# Fitting a helical minibinder to a protein phosphatase

A loop phenylalanine offers its aromatic ring at one end of this binding site, with threonines and a proline-rich patch further along. The target is a protein-serine/threonine phosphatase from a bilaterian animal, possibly a single domain of it, and the binder has 67 residues. Every structure and outcome here comes from prediction, and none has been measured.

Target: MTGYSNPKILNSRDTVTSNPATGTINEKPLLPPLQPQDINKKCLVIDLDETLVHSSFKPVKNPDFVIPVEIDGVEHQVYVLKRPYVDEFLAKVGEHFECILFTASLAKYADPVADLLDKKKVFRGRLFREACVFHKGNYVKDLSRLGRQLNQTLIIDNSPASYAFHPENAVPVTTWFDDPADTELLDILPSLEHLNGFQSIYDLYRPEEGPNSELLNHCSC

Starting binder: MKVKDLSIEEQYLFREFLLGLKNLKKYTKYYIRTFKDDDFFSKEDIKELKKIHKNSKKYEKKFKKLF

The predicted pose of the binder on its target:
């Protein structure tokens, strides 16, 4: 028997809980309505940690950012490294997608990092830990709660647990810590461009029958 | 047999497994480098992490050939 989450947690600090019958969905989506500039764009959900950056409390040589974060009344220094090509990546996807930062991290860390990382304001919105669904020990990014069509939504996250409810929407990316030779963010751009060309991202799987579950069962790779 | 010849559900499982091997390779490399001079891991712990790292590389290469 799984525990309930507070139904208010979907885009607030309340937990999805005691009250939500597991089937009761908060009708208020996590995102506001599309901005005019994004009307015909697919939604691209992008993870932060180990996907775009890597952060540590342990000092590193030549950090890209250093963020003060208060924990239990004590200020700590967080040292942040940028994944190679992240600036080029964000600029490119920002031209073609409605980009949403979605992290299982707390806002007091992730918000300042995003401010420094996203100088061109590519992210239209930022979702933090309280927007996740805690499920079987993992923070899951439930794409069905965004307020976007699932067949027009992609997620980039290094952790499959984060997209456990929608593995078919994921563009897999490996975990990054500090490898300066990493090219993963450039390497996934052709896949994103290809998927962006479909009317539905599920068309990649060449369905023979109904849309969602059948699409997932008929990938012709 | 190739992964493309499996059911779609099976193809997702194999892709997730391959991603797990790639991530394990990256995790172990990072922890070995980061903690090799730290007392948090014993010399035996580091030796075991190096073994796990080598095996993750080996199996990543083997499973990639199925794709």
């Amino acid at each position: 028997m799984t525990g309930y989450s507070n139904p208010k947690i979907l885009n607030s600090r309340d937990t999805v809980t005691s009250n939500p019958a597991t089937g009761t969905i908060n009708e208020k989506p996590l995102l506001p309505p599309l901005q005019p500039q994004d009307i015909n764009k697919k939604c691209l959900v992008i993870d932060l940690d180990e996907t775009l950056v890597h952060s540590s409390f342990k000092p590193v040589k030549n950090p890209d950012f250093v963020i003060p974060v208060e924990i239990d009344g004590v200020e700590h220094q967080v040292y942040v490294l940028k994944r190679p090509y992240v600036d080029e990546f964000l600029a490119k996807v920002g031209e073609h997608f409605e980009c949403i930062l979605f992290t299982a991290s707390l806002a007091k860390y992730a918000d300042p990092v995003a401010d420094l990382l996203d100088k061109k304001k590519v992210f239209r919105g930022r979702l933090f830990r309280e927007a996740c669904v805690f499920h079987k020990g993992n923070y899951v990014k439930d794409l069905s709660r965004l307020g976007r069509q699932l067949n027009q939504t992609l997620i980039i996250d290094n952790s499959p647990a984060s997209y456990a409810f929608h593995p078919e929407n994921a563009v897999p990316v490996t975990t990054w810590f500090d490898d300066p030779a990493d090219t993963e963010l450039l390497d996934i751009l052709p896949s994103l461009e290809h998927l962006n060309g479909f009317q539905s991202i599920y068309d990649l799987y060449r369905p023979e029958e109904g849309p969602n579950s059948e699409l997932l069962n008929h990938c012709s790779c | 047999m190739k992964v493309k010849d499996l059911s779609i559900e099976e193809q997702y499982l194999f892709r997730e497994f391959l991603l797990g091997l790639k991530n394990l390779k990256k995790y172990t490399k990072y922890y070995i480098r980061t903690f090799k001079d730290d007392d948090f891991f014993s010399k035996e712990d580091i030796k075991e992490l190096k073994k796990i790292h080598k095996n993750s590389k080996k199996y990543e290469k083997k499973f990639k050939k199925l794709f």

The binder meets the target mainly through its first helix. Each design changes the template, meaning the best binder so far.

## 1. Glutamate 16 to aspartate

The binder's Glu16 rests against target Pro160. With aspartate, predicted binding is much stronger, and this design becomes the template.

Asp16 keeps that contact and hydrogen-bonds to target Tyr163, while binder Arg15 gains a hydrogen bond to the backbone of target Pro167. The shorter acid probably fits this patch better, outweighing the contacts that binder Lys26 loses.

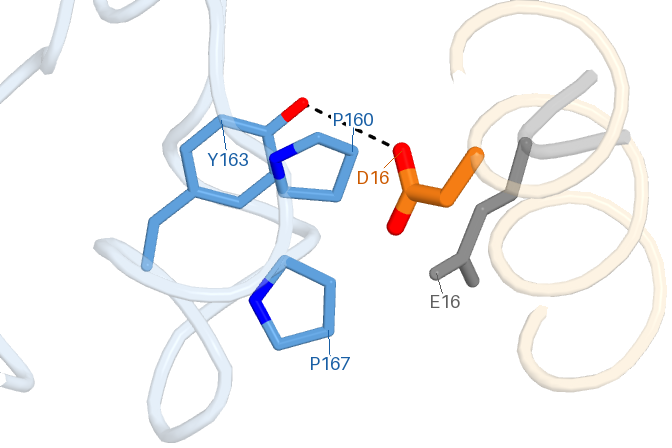
Glutamate 16 (old side chain, gray) to aspartate (new, orange), with target Pro160, Tyr163 and Pro167 in blue. In every panel, a dashed line is a polar contact in that particular model; the text follows the consensus of the predictions, so the two can differ.

## 2. Tyrosine 12 to isoleucine

Tyr12 touches target Pro167, Glu168 and Tyr205, hydrogen-bonding to the last. Isoleucine comes out ahead in the prediction and is kept.

Ile12 touches the same residues without the hydrogen bond, and binder Asp16 now also lies against target Tyr163. A compact hydrophobic group may let the helix settle more snugly.

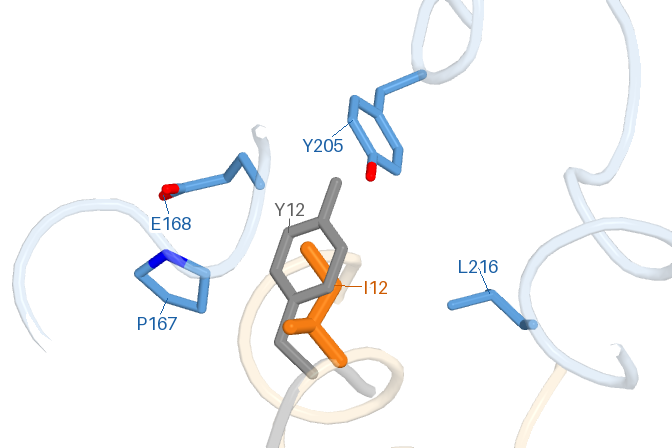
Tyrosine 12 to isoleucine, with target Pro167, Glu168 and Tyr205.

## 3. Isoleucine 8 to lysine, serine 42 to threonine

Ile8 contacts target Tyr205, while Ser42, in a loop, has no lasting target contact. The pair is predicted to bind worse and is dropped.

Lys8 adds contact with target Glu168, and Thr42 stays unengaged. Losses elsewhere, including binder Asp38's salt bridge to target Lys58, may be responsible, but neither change can be singled out.

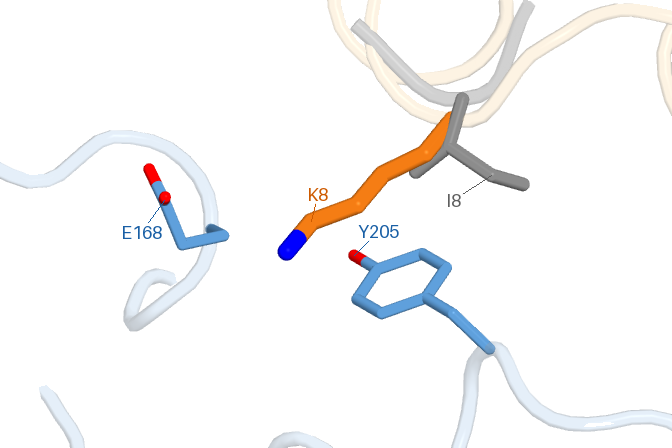
Isoleucine 8 to lysine, with target Glu168 and Tyr205.

## 4. Tyrosine 30 to arginine

Tyr30 lies against target His54 and Phe177 and hydrogen-bonds to the histidine. Arginine is predicted to be very harmful, so the template stands.

No reliable binding arrangement emerges. A flexible, charged chain probably cannot replace an aromatic ring against these target rings.

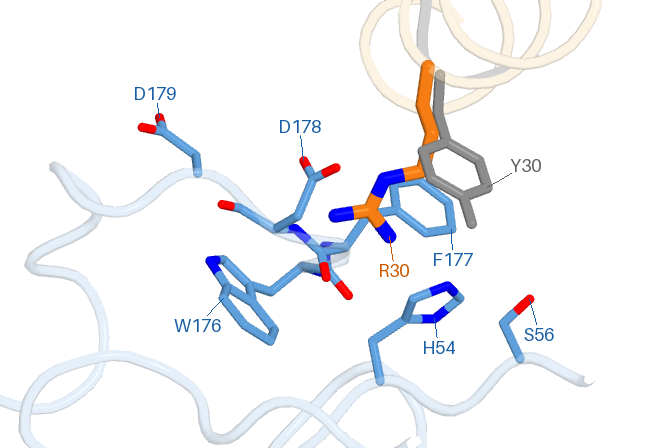
Tyrosine 30 to arginine, overlaid on the template's pose, with target His54, Phe177 and Asp178.

## 5. Tyrosine 27 to tryptophan

Tyr27 touches target Thr175 and Phe177. Tryptophan leaves predicted binding about the same and is not adopted.

Trp27 keeps those contacts and reaches target Glu50, suggesting that extra surface here is worth little.

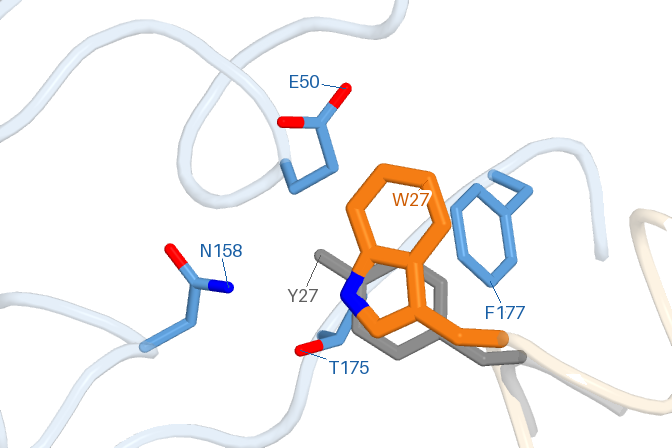
Tyrosine 27 to tryptophan, with target Glu50, Thr175 and Phe177.

## 6. Tyrosine 27 to alanine, phenylalanine 35 to tyrosine

Tyr27 sits on target Thr175 and Phe177, whereas Phe35 has no consistent partner. Together the changes are predicted to be helpful, and both enter the template.

Ala27 still touches target Phe177, and Tyr35 meets target Lys58. Binder Lys26 trades a hydrogen bond to target Thr175's backbone for a salt bridge with target Glu184, and binder Tyr30 gains contact with target Asp178. This design alone cannot show which change matters.

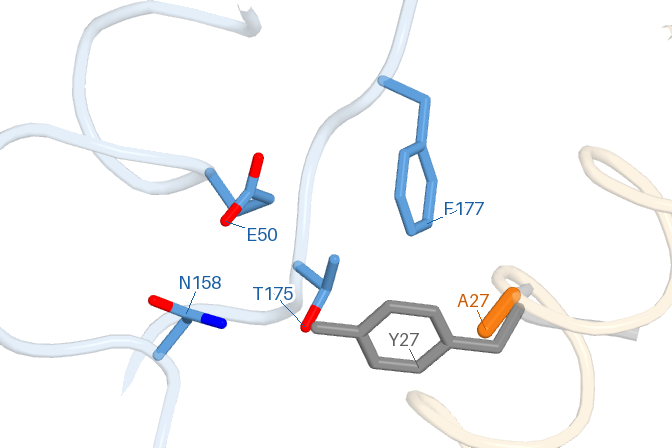
Tyrosine 27 to alanine, with target Thr175 and Phe177.

## 7. Aspartate 16 to proline

Asp16 contacts target Pro160 and hydrogen-bonds to target Tyr163. The proline design is predicted to bind far more weakly and is discarded.

Pro16 touches only Pro160. It cannot make the side-chain hydrogen bond and, lacking a backbone NH, probably also strains the helix.

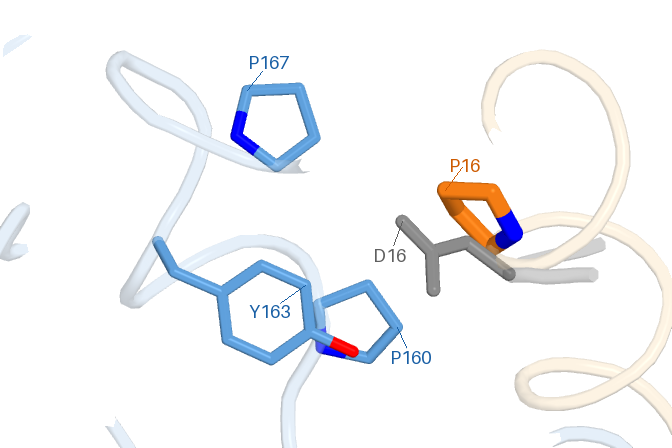
Aspartate 16 to proline, with target Pro160, Tyr163 and Pro167.

## 8. Isoleucine 12 to tyrosine, aspartate 16 to glutamate

Ile12 touches target Pro167, Glu168 and Tyr205, and Asp16 engages target Pro160 and Tyr163. Restoring both starting residues comes out behind in the prediction, leaving the template unchanged.

Tyr12 regains its hydrogen bond to Tyr205 but leaves Pro167, and Glu16 loses Tyr163. As in designs 1 and 2, the smaller side chains seem to fit better.

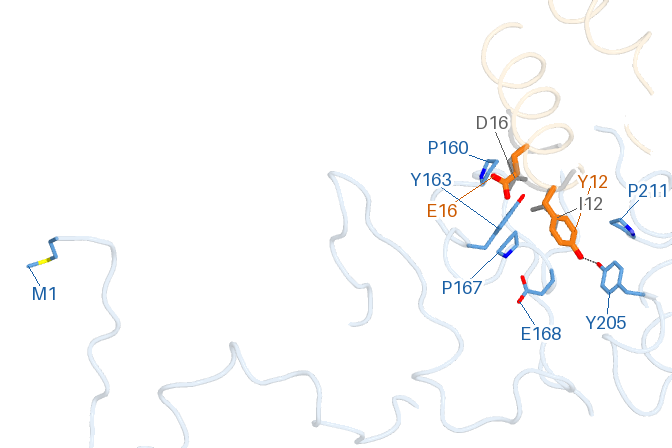
Isoleucine 12 to tyrosine and aspartate 16 to glutamate, with target Pro160, Tyr163, Pro167 and Tyr205.

## 9. Asparagine 23 to leucine

Asn23 hydrogen-bonds to the backbones of target Asn158 and Thr175, and to the Thr175 side chain. With leucine, predicted binding is much weaker, so asparagine stays.

The binder can no longer be placed with confidence. Leucine is similar in size but nonpolar, and probably leaves those target groups without partners.

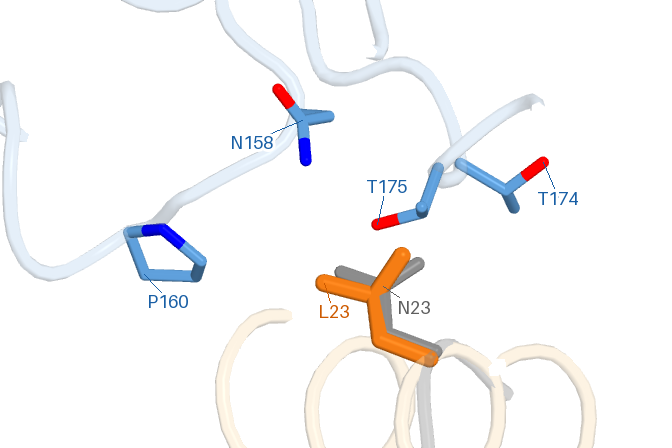
Asparagine 23 to leucine, overlaid on the template's pose, with target Asn158 and Thr175.

## 10. Arginine 15 to phenylalanine, aspartate 16 to glutamine

Arg15 touches target Pro172 and hydrogen-bonds to the backbone of target Pro167, while Asp16 engages target Pro160 and Tyr163. The combination is predicted to be harmful and is not kept.

Phe15 finds no stable contact, and Gln16 retains only Pro160. The lost hydrogen bonds at either position could explain the result.

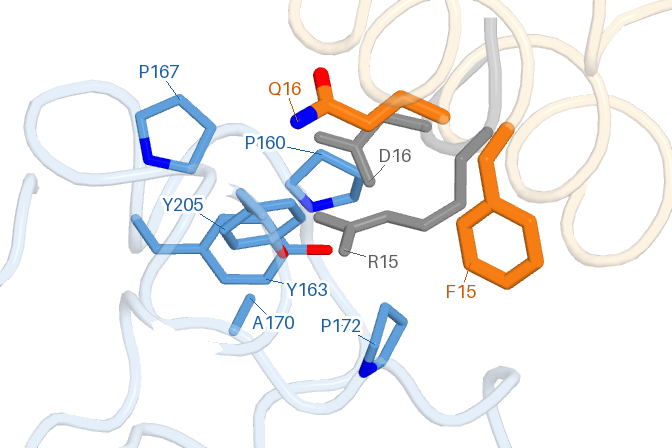
Arginine 15 to phenylalanine and aspartate 16 to glutamine, with target Pro160, Tyr163, Pro167 and Pro172.

## 11. Asparagine 23 to glycine, tyrosine 30 to isoleucine

Asn23 bonds to target Asn158 and Thr175, and Tyr30 meets target His54, Phe177 and Asp178. This design comes out far behind in the prediction and is dropped.

Its placement on the target is uncertain. Glycine removes the amide and may loosen the helix, while isoleucine removes the ring and hydroxyl. Their effects cannot be separated.

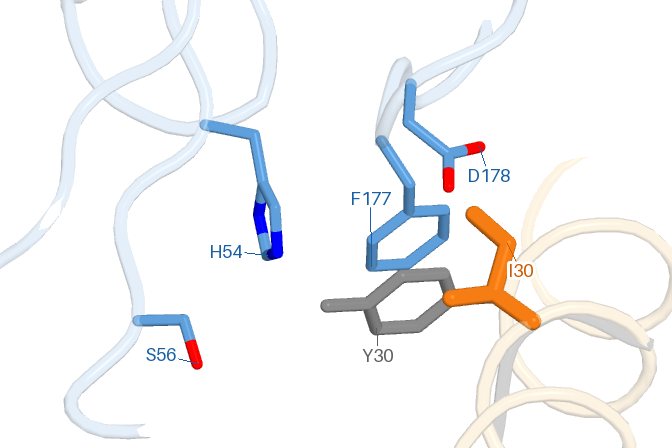
Tyrosine 30 to isoleucine, overlaid on the template's pose, with target His54, Phe177 and Asp178.

## 12. Aspartate 16 to alanine, tyrosine 30 to phenylalanine

Asp16 and Tyr30 hydrogen-bond to target Tyr163 and His54, respectively. The design is predicted to bind more weakly, and the template holds.

Ala16 touches only target Pro160, Phe30 keeps the ring contacts without the hydrogen bond, and binder Arg15 loses its hold. Polar contacts probably matter, though each change's share is unknown.

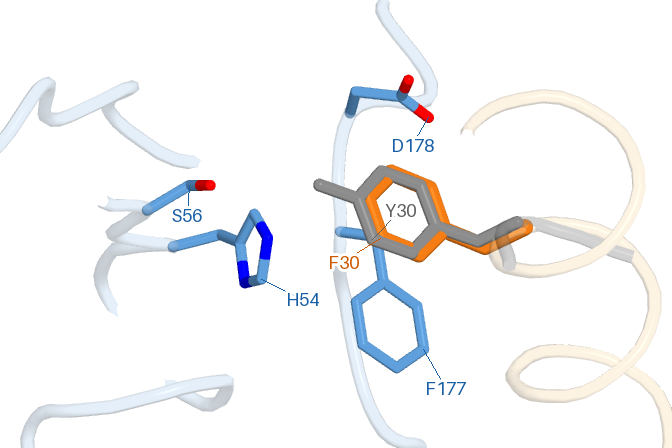
Tyrosine 30 to phenylalanine, with target His54, Phe177 and Asp178.

## 13. Arginine 15 to tyrosine

Arg15 reaches target Pro172 and the backbone of target Pro167. Tyrosine is predicted to be harmful, so arginine remains.

Tyr15 makes no lasting contact, and binder Asp16 loses target Tyr163. Arginine, which can donate a hydrogen bond to a backbone carbonyl, may also help position its neighbor.

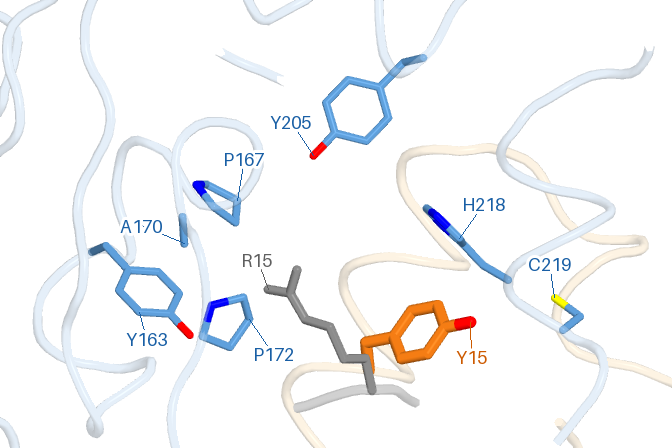
Arginine 15 to tyrosine, with target Tyr163, Pro167 and Pro172.

## 14. Asparagine 23 to glutamine

Asn23 bridges target Asn158 and Thr175. Predicted binding is weaker with the longer amide, which is not adopted.

Gln23 keeps the hydrogen bonds and also bonds to the backbone of target Val173, but binder Leu19 and Lys26 no longer nestle against target Thr174. The extra length may displace the helix, so an added hydrogen bond need not be a gain.

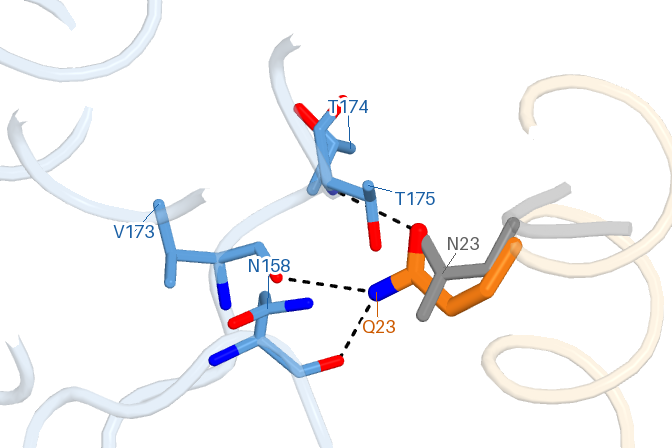
Asparagine 23 to glutamine, with target Asn158, Val173, Thr174 and Thr175.

## 15. Aspartate 16 to phenylalanine, asparagine 23 to glutamine

Asp16 sits by target Pro160 and Tyr163, and Asn23 by target Asn158 and Thr175. The pair is predicted to bind far worse and is discarded.

No dependable complex is modelled. Glutamine alone costs less in design 14, so a bulky ring replacing the small acid probably adds to the damage.

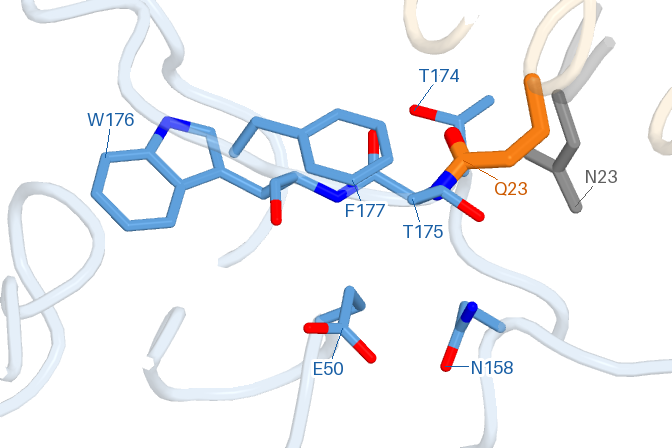
Asparagine 23 to glutamine, overlaid on the template's pose, with target Asn158, Thr174 and Thr175.

## 16. Arginine 15 to tryptophan

Arg15 links the helix to target Pro167 and Pro172. Tryptophan comes out behind in the prediction and is set aside.

Trp15 does not settle on the target, and binder Asp16 again loses target Tyr163. Aromatic rings apparently cannot reproduce arginine's long, polar reach.

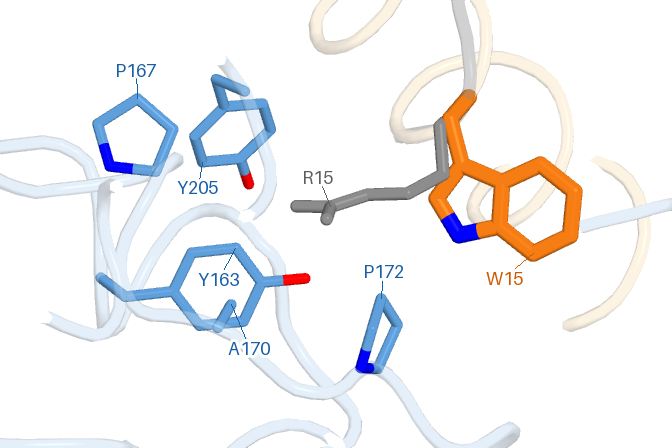
Arginine 15 to tryptophan, with target Tyr163, Pro167 and Pro172.

## 17. Tyrosine 35 to phenylalanine

Tyr35 leans on target Lys58. Removing its hydroxyl is predicted to be harmless but brings no gain, so the template keeps tyrosine.

Phe35 only grazes Lys58, suggesting that this contact is dispensable. Because this reverses half of design 6, Ala27 is the likely source of that improvement, although the contacts do not establish why.

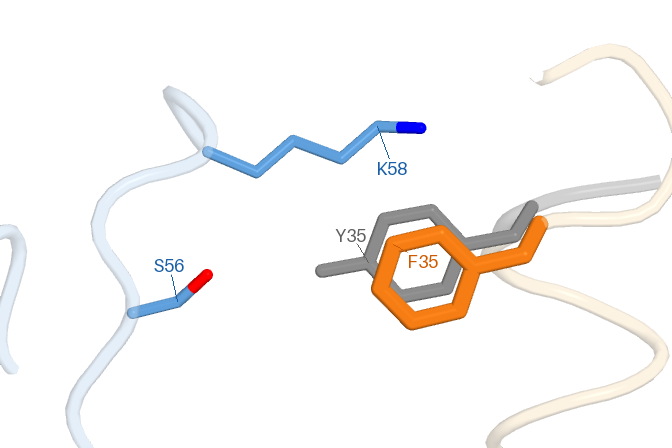
Tyrosine 35 to phenylalanine, with target Ser56 and Lys58.

## 18. Asparagine 23 to tyrosine

Asn23 hydrogen-bonds to target Asn158 and Thr175. The tyrosine design is predicted to bind worse and is not kept.

Tyr23 touches Thr175 without those bonds, and binder Leu19, Lys22 and Lys26 lose their packing against target Thr174. The ring is probably too large. Why it is better tolerated than leucine is unclear.

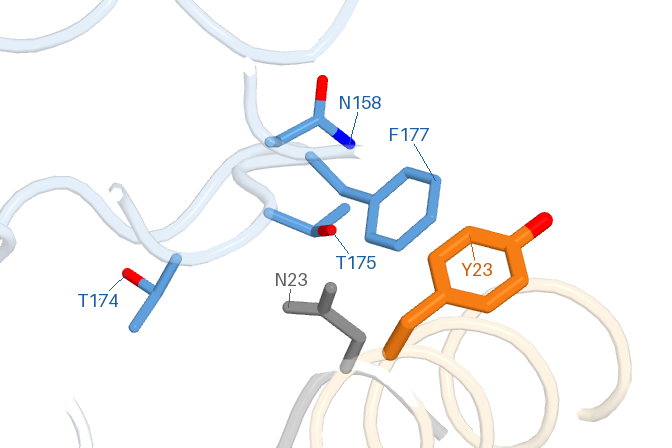
Asparagine 23 to tyrosine, with target Asn158, Thr174 and Thr175.

## What this target wants

Design 6 is the best overall and is predicted to bind far more tightly than the starting binder. It carries Ile12, Asp16, Ala27 and Tyr35.

Final binder: MKVKDLSIEEQILFRDFLLGLKNLKKATKYYIRTYKDDDFFSKEDIKELKKIHKNSKKYEKKFKKLF

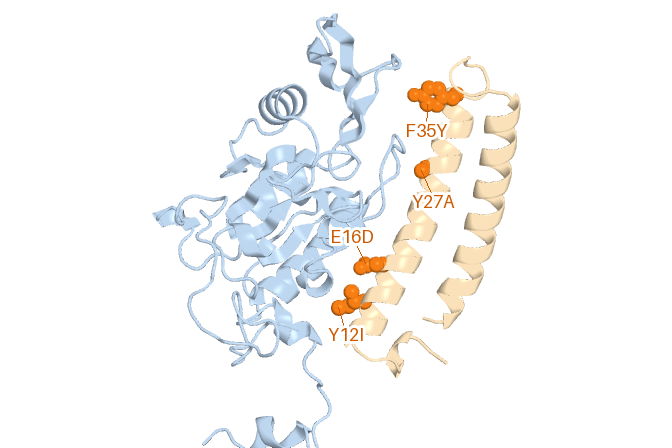
The final complex, with the target pale blue, the binder pale orange and side chains that differ from the start as orange spheres.

The predictions favor a helix with well-fitted polar side chains at binder positions 15, 16, 23 and 30. Arg15 reaches the target backbone at Pro167, and the short Asp16 bonds to target Tyr163. Asn23 fits a small amide between target Asn158 and Thr175, while Tyr30 sets its ring against target His54 and Phe177 and hydrogen-bonds to the histidine.

Around these, the predictions prefer a compact hydrophobic residue at binder position 12 and probably a small one at 27, while 35 accepts tyrosine or phenylalanine. They disfavor aromatics at 15, proline or longer side chains at 16, nonpolar or larger residues at 23, and arginine at 30. On this surface, side-chain fit appears to count for more than added contacts.